# Residue replacements in a minibinder against a DUF4251 protein

The target was a DUF4251 domain-containing protein from Rikenellaceae.

Target sequence, possibly a single domain: MKKVILLMAALMAVTFSAQAQKKSKAEKAAEKAKKEMMTAALIDRVIPAKNFQFVPYEYIQTNTGTTQINRYEYTKLRPNSMEVYMTNCPGVQTNRYEWLSCEKKKDNWVVKIKVVADNGNNLSFDFAVNSKTGIATLRVRSNKSLDQNNPGGANSITYKGNIREY

The site lay mostly on β-strands. It included a threonine-rich stretch from Glu58 to Asn70, along with Thr137, Thr158 and the basic residues Lys105, Lys112, Arg139 and Lys160.

Starting minibinder, 89 residues: QDDEDEDFVEFVDLLSELSREVRKKFKEKNGIPPDAFLTEEQQRELNKILHKKYGFSEMVLSVFDDPSPEQLKEHIKYLKEQLAEAKAQ

Co-folded model of the target and the binder:
């Protein structure tokens, strides 16, 4: 009698443990899908509305390799204004920029912008935004060297960062 | 080519990931806490390692100005191999 009860308890414990593991894996997948859907809803709203900021956490340049950004930097876009404060990028504070294209390809928004920087350089900003994560790759190119204070300055720089609301 | 944008993003992601692995080892070898940011001089030394051992500067230069699809795919393959090697130690 005790052996049958112990065996039944062991079988229930094994079954419960297997169900708990299956639930946890399914719960993680559901939580991830929910987070991705919420992120996509945010990104799909703010990008075409021209109402977002890009907050870089690293940059890549030909003469510096990959460098972490340890302070708040940004490219801020509103429908009628643009403001840029990012390491190795000319400053931008303007009420004029050119929104050349904005396309969603699968899960990625691709946005192309042209703007004149405060120093007179013509800049292009090419965003690729992952809608599921809100992580963006931003390529900034200039018609003149991006040589600020370093002799190895190049005409382009690439940032990785997050898309945020204001 | 539409696929070029996806390959460029993958290239940047792999560069960033490999750079993080090499930076982790650099910190360990130099007694730098894993959560600490590098000084400007330390970052310059890390950049020398990335350039000399992995060819970062040449690779980045070749793709930032109108890269060919073949160049991007070759760099992606190279970076995947180097990243796997770096993680295996």
């Amino acid at each position: 009698m005790k052996k049958v009860i112990l065996l039944m308890a062991a079988l229930m414990a094994v079954t419960f443990s297997a169900q708990a593991q299956k639930k946890s894996k399914a719960e993680k997948a559901a939580e991830k899908a929910k987070k991705e859907m919420m992120t996509a809803a945010l990104i799909d709203r703010v990008i075409p509305a021209k109402n977002f900021q890009f907050v870089p956490y690293e940059y890549i340049q030909t003469n510096t390799g990959t460098t972490q950004i340890n302070r708040y930097e940004y490219t801020k876009l509103r429908p009628n204004s643009m403001e840029v404060y990012m390491t190795n990028c000319p400053g931008v504070q303007t009420n004029r920029y050119e929104w050349l294209s904005c396309e969603k390809k699968k899960d990625n928004w691709v946005v192309k912008i042209k703007v004149v920087a405060d120093n007179g350089n013509n800049l292009s900003f090419d965003f690729a935004v992952n809608s599921k994560t809100g992580i963006a790759t931003l390529r900034v190119r200039s018609n003149k060297s991006l040589d600020q204070n370093n002799p190895g300055g190049a005409n382009s720089i690439t940032y990785k960062g997050n898309i945020r609301e204001y | 080519q539409d696929d070029e944008d996806e390959d460029f993003v993958e290239f940047v992601d792999l560069l960033s990931e490999l750079s993080r692995e090499v930076r982790k080892k650099f910190k360990e070898k130099n007694g730098i806490p894993p959560d600490a940011f590098l000084t400007e001089e330390q970052q310059r030394e890390l950049n020398k390692i990335l350039h000399k051992k992995y060819g970062f500067s040449e690779m980045v230069l070749s793709v930032f100005d109108d890269p060919s699809p073949e160049q991007l795919k070759e760099h992606i393959k190279y970076l995947k191999e180097q990243l796997a090697e770096a993680k295996a130690q």

The binder met this surface with three helices and a loop. Each variant was made from the best design so far, called the parent sequence. All structures and outcomes described here were computed, and none was measured.

## 1. p.Val12Tyr

The replacement p.Val12Tyr was predicted to make the design bind the target worse. In helix 1, binder Val12 had packed against target Thr137, Thr158 and Lys160. Tyrosine kept the threonine contacts and hydrogen-bonded to Thr158 but lost Lys160, while binder Phe64 exchanged target Thr158 for Asn155. The ring may have been too bulky for a spot that suited valine. The parent sequence was retained.

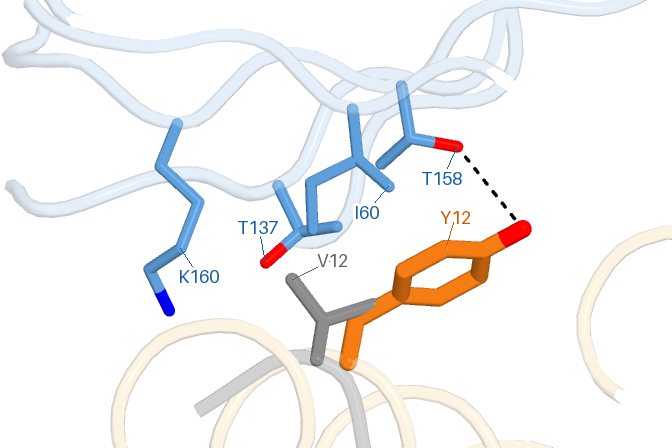
Binder p.Val12Tyr, with the old side chain in gray, the new one in orange, and target Ile60, Thr137, Thr158 and Lys160 in blue. Only one of the repeated predictions is pictured each time, with dashes for its possible hydrogen bonds; the text follows the consensus of the predictions, so the two can differ.

## 2. p.Phe37Met

Compared with the parent sequence, p.Phe37Met was predicted to reduce affinity greatly. Phe37, in the binder's loop, had rested against target Gln68 and Asn70, whereas methionine reached only Asn70. New packing between binder Phe8 and target Thr158 did not compensate. A flat ring probably covered these amide-bearing residues better than a flexible chain could, and phenylalanine stayed.

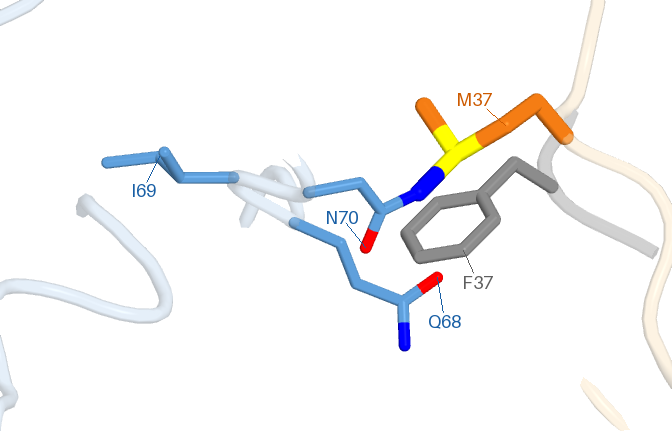
Binder p.Phe37Met beside target Gln68, Ile69 and Asn70.

## 3. p.Ser19Ala, p.Phe37Tyr, p.Gln43Asn and p.Ser57Arg

Together, p.Ser19Ala, p.Phe37Tyr, p.Gln43Asn and p.Ser57Arg seemed to diminish predicted affinity sharply. In the parent sequence, Ser19 in helix 1 had hydrogen-bonded to target Thr66, Gln43 in helix 2 to the Thr66 backbone, and Ser57 in helix 3 to the target's Thr62 backbone. Binder Phe37 had covered target Gln68 and Asn70. The variant could not be placed reliably on the target, and no single replacement could be blamed. It was set aside.

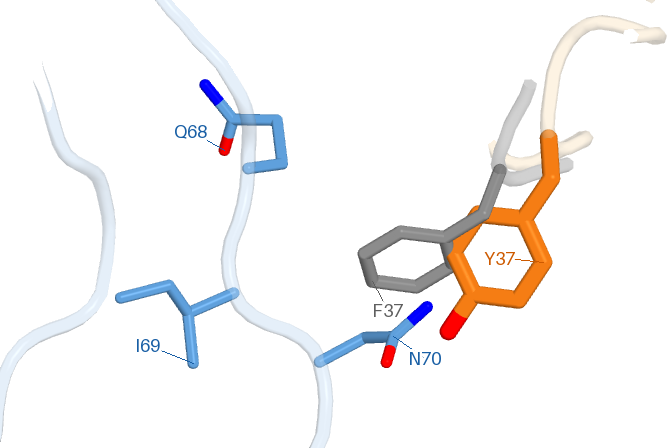
Binder p.Phe37Tyr with target Gln68, Ile69 and Asn70.

## 4. p.Arg20Ser

In the model, p.Arg20Ser made the design bind the target better. Binder Arg20, in helix 1, had held a positive charge close to target Lys160. Serine made no lasting contact with the target, and binder Phe8 gained packing against target Thr158. The benefit probably came from relieving repulsion between like charges. This variant became the parent sequence.

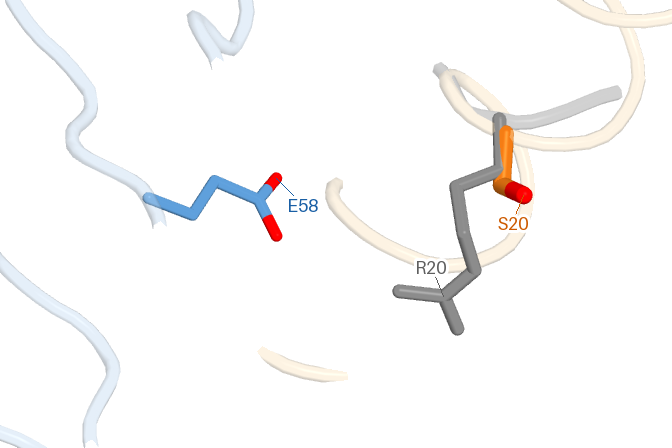
Binder p.Arg20Ser shown with target Glu58.

## 5. p.Arg23Val

Relative to the new parent sequence, p.Arg23Val was predicted to reduce affinity severely. Binder Arg23, in helix 1, had hydrogen-bonded to target Thr66 and lain against Gln68. With valine, no dependable bound arrangement emerged. A short, branched side chain presumably lacked the reach and polar groups for those contacts. The replacement was dropped.

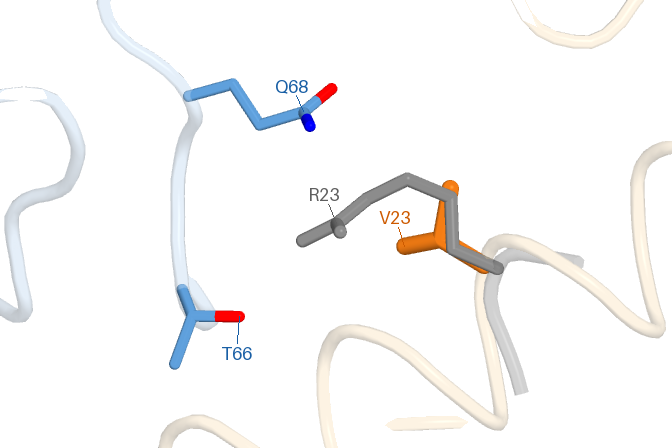
Binder p.Arg23Val, overlaid on the earlier design's pose, with target Thr66 and Gln68.

## 6. p.Arg23Glu

The replacement p.Arg23Glu appeared to diminish computed affinity greatly. The variant's position on the target was uncertain, so nothing could be said about what replaced the arginine's contacts with target Thr66 and Gln68. Glutamate reversed the charge and exchanged hydrogen-bond donors for acceptors, which suggested that polarity alone was insufficient here. Binder Arg23 was kept.

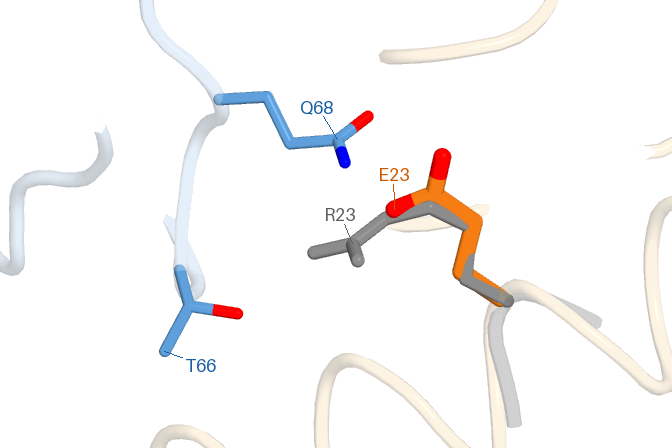
Binder p.Arg23Glu, superimposed on the earlier design's pose, with target Thr66 and Gln68.

## 7. p.Gln43Asn and p.His51Asn

The pair p.Gln43Asn and p.His51Asn was predicted to weaken binding. Both lay in the binder's helix 2. Gln43 had hydrogen-bonded to the backbone of target Thr66 and packed against Thr67, and asparagine, shorter by a methylene group, held neither contact. Binder position 51 made no persistent target contact before or after. The loss at position 43 was a plausible cause, though it was not isolated. The parent sequence stood.

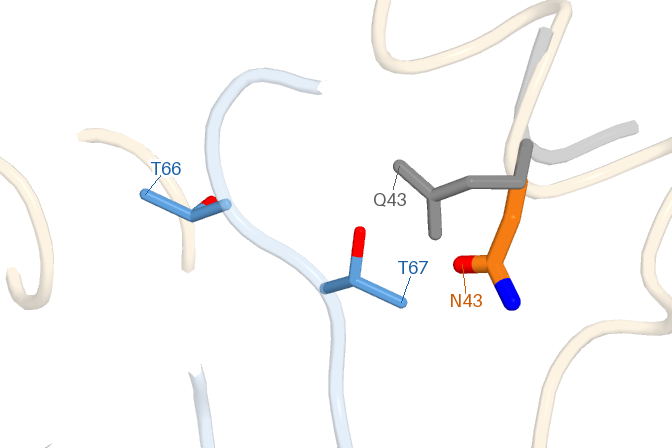
Binder p.Gln43Asn near target Thr66 and Thr67.

## 8. p.Ser57Arg and p.Val60Leu

Against the parent sequence, p.Ser57Arg with p.Val60Leu was predicted to roughly preserve affinity. In helix 3, binder Ser57 had only grazed target Thr62, and arginine brushed Thr62 and Asn63 just as lightly. Binder Leu60 packed against target Ile60 and Thr62 as valine had. Elsewhere, binder Phe64 gained packing with target Ala154, and binder Asp2 lost packing with target Lys105. Neither replacement was adopted from this variant.

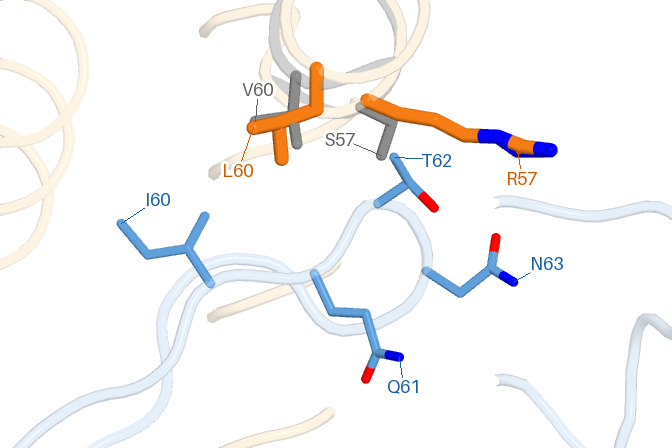
Binder p.Val60Leu and p.Ser57Arg with target Ile60, Gln61, Thr62 and Asn63.

## 9. p.Leu15Val

The replacement p.Leu15Val seemed to enhance modelled affinity. At this helix 1 position, leucine and valine both packed against target Ile60. Binder Ser19 moved its hydrogen bond from the side chain of target Thr66 to its backbone, and binder Phe56 gained contact with target Gly65. The smaller residue may have let its neighbours settle more closely onto the strands. The variant became the parent sequence.

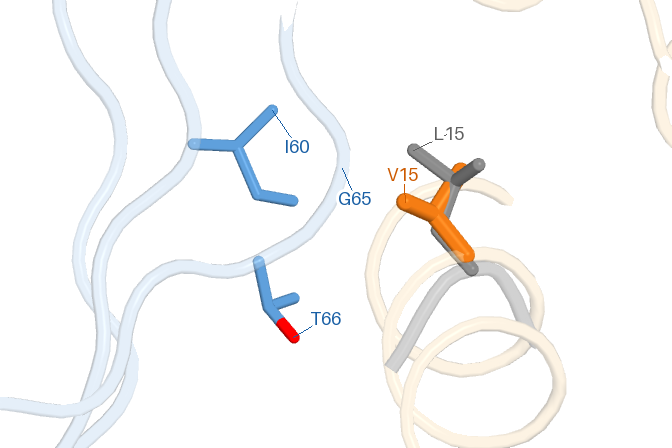
Binder p.Leu15Val with target Ile60, Gly65 and Thr66.

## 10. p.Val9His and p.Phe64Tyr

Combined, p.Val9His and p.Phe64Tyr made the design bind far worse in the prediction. Binder Val9, in helix 1, had scarcely reached target Ala128 and Thr137; histidine packed against the former and hydrogen-bonded to the latter. Binder Phe64, in helix 3, had contacted target Ile60 and hydrogen-bonded through its own backbone to target Arg139. Tyrosine instead bonded to the target backbone at Ile60 and Thr158 and packed against Ile60, Gln61, Thr62, Ala154 and Ser156.

Meanwhile, binder Phe8 lost target Thr158, and binder Ser19 lost its bond to the target's Thr66 backbone. These losses, or the cost of burying polar groups, may have outweighed the new contacts, but the contacts did not clearly explain so large a drop. Both replacements were discarded.

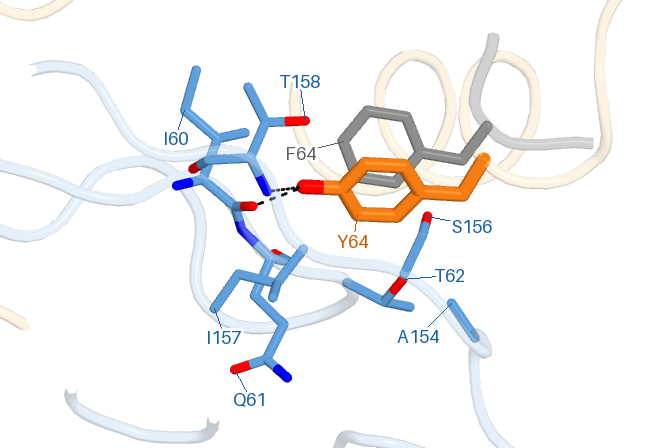
Binder p.Phe64Tyr among target residues including Ile60, Gln61, Thr62, Ala154, Ser156 and Thr158.

## 11. p.Asp13Asn, p.Ser19Ala, p.Glu28Ala and p.Gln43Asn

Compared with the parent sequence, the set p.Asp13Asn, p.Ser19Ala, p.Glu28Ala and p.Gln43Asn was predicted to enhance affinity. In helix 1, binder Asn13 replaced a salt bridge to target Lys160 with a hydrogen bond. Binder Ala19 gave up serine's hydrogen bond and only skimmed target Thr66, while position 28 had no stable target contact with either residue.

In helix 2, binder Asn43 kept glutamine's bond to the target's Thr66 backbone and its packing against Thr67, and added a hydrogen bond to Thr67. Binder Asn47 gained bonds to the target backbone at Thr64 and Thr66, shifting its packing from Thr64 to Gly65. Binder Arg23 lost its hydrogen bonds to target Thr66.

Asn43 had made no lasting contact in variant 7, so its fit apparently depended on the surrounding sequence. No replacement could be credited alone, and all four entered the parent sequence.

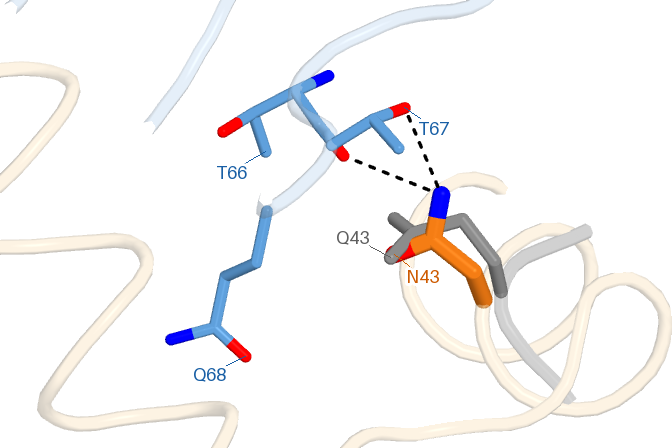
Binder p.Gln43Asn with target Thr66, Thr67 and Gln68.

## 12. p.Phe37Tyr

On its own, p.Phe37Tyr seemed to leave predicted affinity about intact. Tyrosine in the binder's loop lay against target Gln68 and Asn70 as phenylalanine had, and its hydroxyl found no new partner on the target. Together with the methionine result, this suggested that the ring was the useful feature. The parent sequence was unchanged.

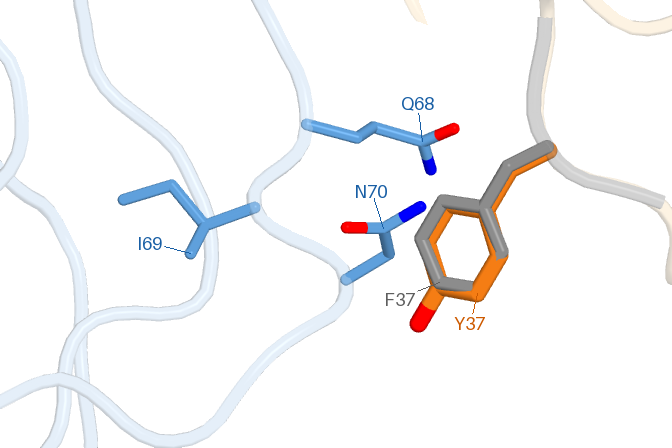
Binder p.Phe37Tyr next to target Gln68, Ile69 and Asn70.

## 13. p.Arg23Leu

With p.Arg23Leu, the design was expected to bind far worse. In this parent sequence, Arg23 packed against target Gln68 without its earlier hydrogen bonds, yet the leucine variant yielded no trustworthy placement. Hydrophobic bulk apparently could not stand in for arginine, and the replacement was not kept.

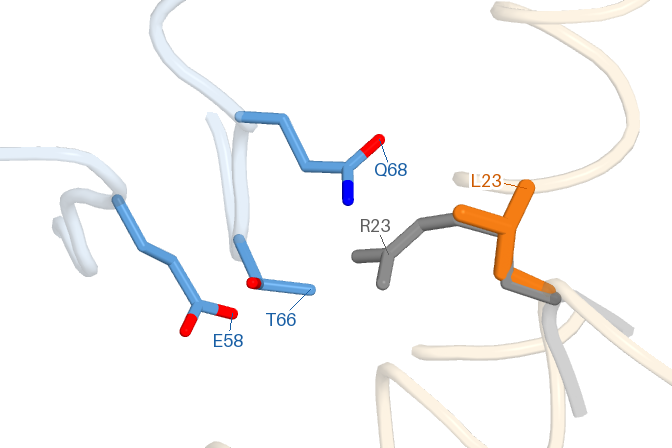
Binder p.Arg23Leu, overlaid on the earlier design's pose, with target Glu58, Thr66 and Gln68.

## 14. p.Arg23Lys

Relative to the parent sequence, p.Arg23Lys was predicted to reduce affinity steeply. Lysine retained the positive charge and much of the length, but the binding geometry was again unresolved. Arginine's flat guanidinium group may have been what suited target Gln68, although that packing did not fully explain such sensitivity. Binder Arg23 remained.

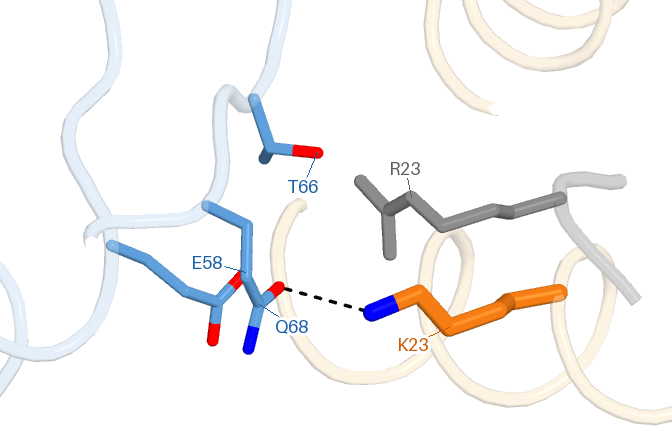
Binder p.Arg23Lys with target Glu58, Thr66 and Gln68.

## 15. p.Asp5Glu and p.Phe37Tyr

The pair p.Asp5Glu and p.Phe37Tyr appeared to leave computed affinity essentially unchanged. Binder Asp5, early in helix 1, had made only glancing contact with target Lys105, Val110 and Lys112. Glutamate kept the negative charge and just reached Lys112. Binder Tyr37 again reproduced phenylalanine's packing against target Gln68 and Asn70. This conservative pair was not carried forward.

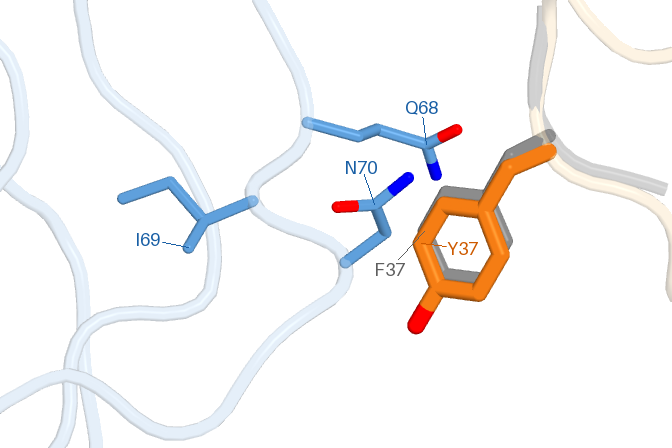
Binder p.Phe37Tyr alongside target Gln68, Ile69 and Asn70.

## 16. p.Phe37Tyr and p.Val60Leu

Together, p.Phe37Tyr and p.Val60Leu were predicted to make the design bind better. Each kept its predecessor's target partners: Gln68 and Asn70 for binder Tyr37, and Ile60 and Thr62 for binder Leu60. Binder Leu61 lost its packing against target Thr62, so the contacts did not explain the gain. Tyrosine alone had been neutral, pointing to leucine or the combination, although leucine had brought no gain alongside p.Ser57Arg in an earlier background. Both replacements joined the parent sequence.

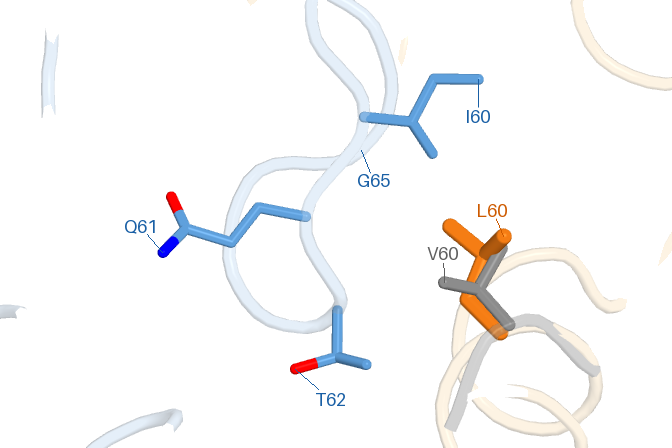
Binder p.Val60Leu with target Ile60, Gln61, Thr62 and Gly65.

## 17. p.Ser16His

The replacement p.Ser16His seemed to diminish modelled affinity greatly. Binder Ser16, in helix 1, had hydrogen-bonded to target Glu58. Histidine kept that bond and packed against target Glu58, Tyr59, Ile60 and Lys160. Binder Val9 and Leu61 gained packing with target Ala128 and Thr62, respectively, and binder Arg23 formed a salt bridge with target Glu58. However, binder Val12 lost target Lys160. The ring may have crowded a tight space, rearranging the interface despite the added contacts. Serine was retained.

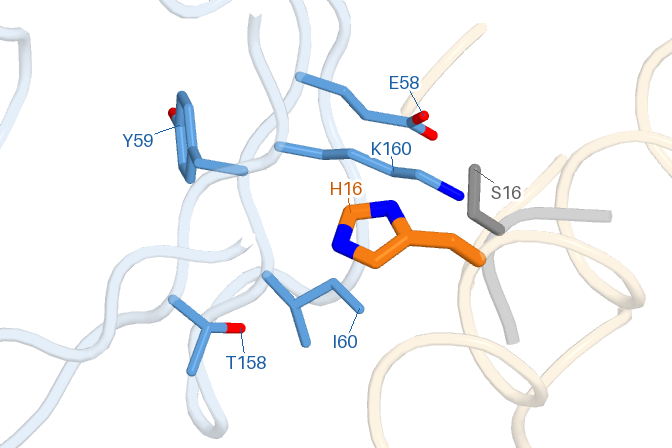
Binder p.Ser16His with target Glu58, Tyr59, Ile60, Thr158 and Lys160.

## The resulting design

The best design overall was variant 16: QDDEDEDFVEFVNLVSELASEVRKKFKAKNGIPPDAYLTEEQNRELNKILHKKYGFSEMLLSVFDDPSPEQLKEHIKYLKEQLAEAKAQ

It carried p.Asp13Asn, p.Leu15Val, p.Ser19Ala, p.Arg20Ser, p.Glu28Ala, p.Phe37Tyr, p.Gln43Asn and p.Val60Leu. Its interface was modelled with confidence, and it was predicted to bind far better than the starting design.

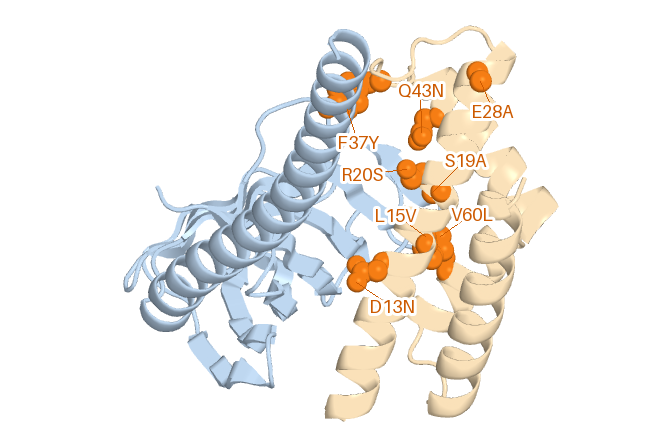
The whole final complex, with the target in pale blue, the binder in pale orange, and side chains that differ from the start as orange spheres.

## What the predictions favored

Along the binder's helix 1, the predictions favored compact side chains: Val12 against target Thr137, Thr158 and Lys160, Val15 against target Ile60, and Ser16 bonded to target Glu58. They also favored a small, neutral residue at position 20 and, specifically, arginine at position 23 beside target Gln68. In the final model, binder Asp2 and Asp5 formed salt bridges with target Lys105 and Lys112, binder Phe8 covered target Arg139 and Thr158, and binder Asn13 bonded to target Lys160, though none was tested alone.

In the binder's loop, an aromatic ring at position 37 suited target Gln68 and Asn70. In helix 2, the amides of Asn43 and Asn47 bonded to the target backbone around Thr64 and Thr66, with Asn43 fitting only in some sequence contexts. In helix 3, hydrophobic Leu60 and Phe64 covered target Ile60 and Thr62.

The predictions disfavored bulky rings at binder positions 12 and 16, a positive charge near target Lys160, methionine at position 37, His9 combined with Tyr64, and every tested substitute for Arg23. Added contacts did not by themselves mean stronger predicted binding, whereas trimming a side chain or removing a likely repulsion could improve it.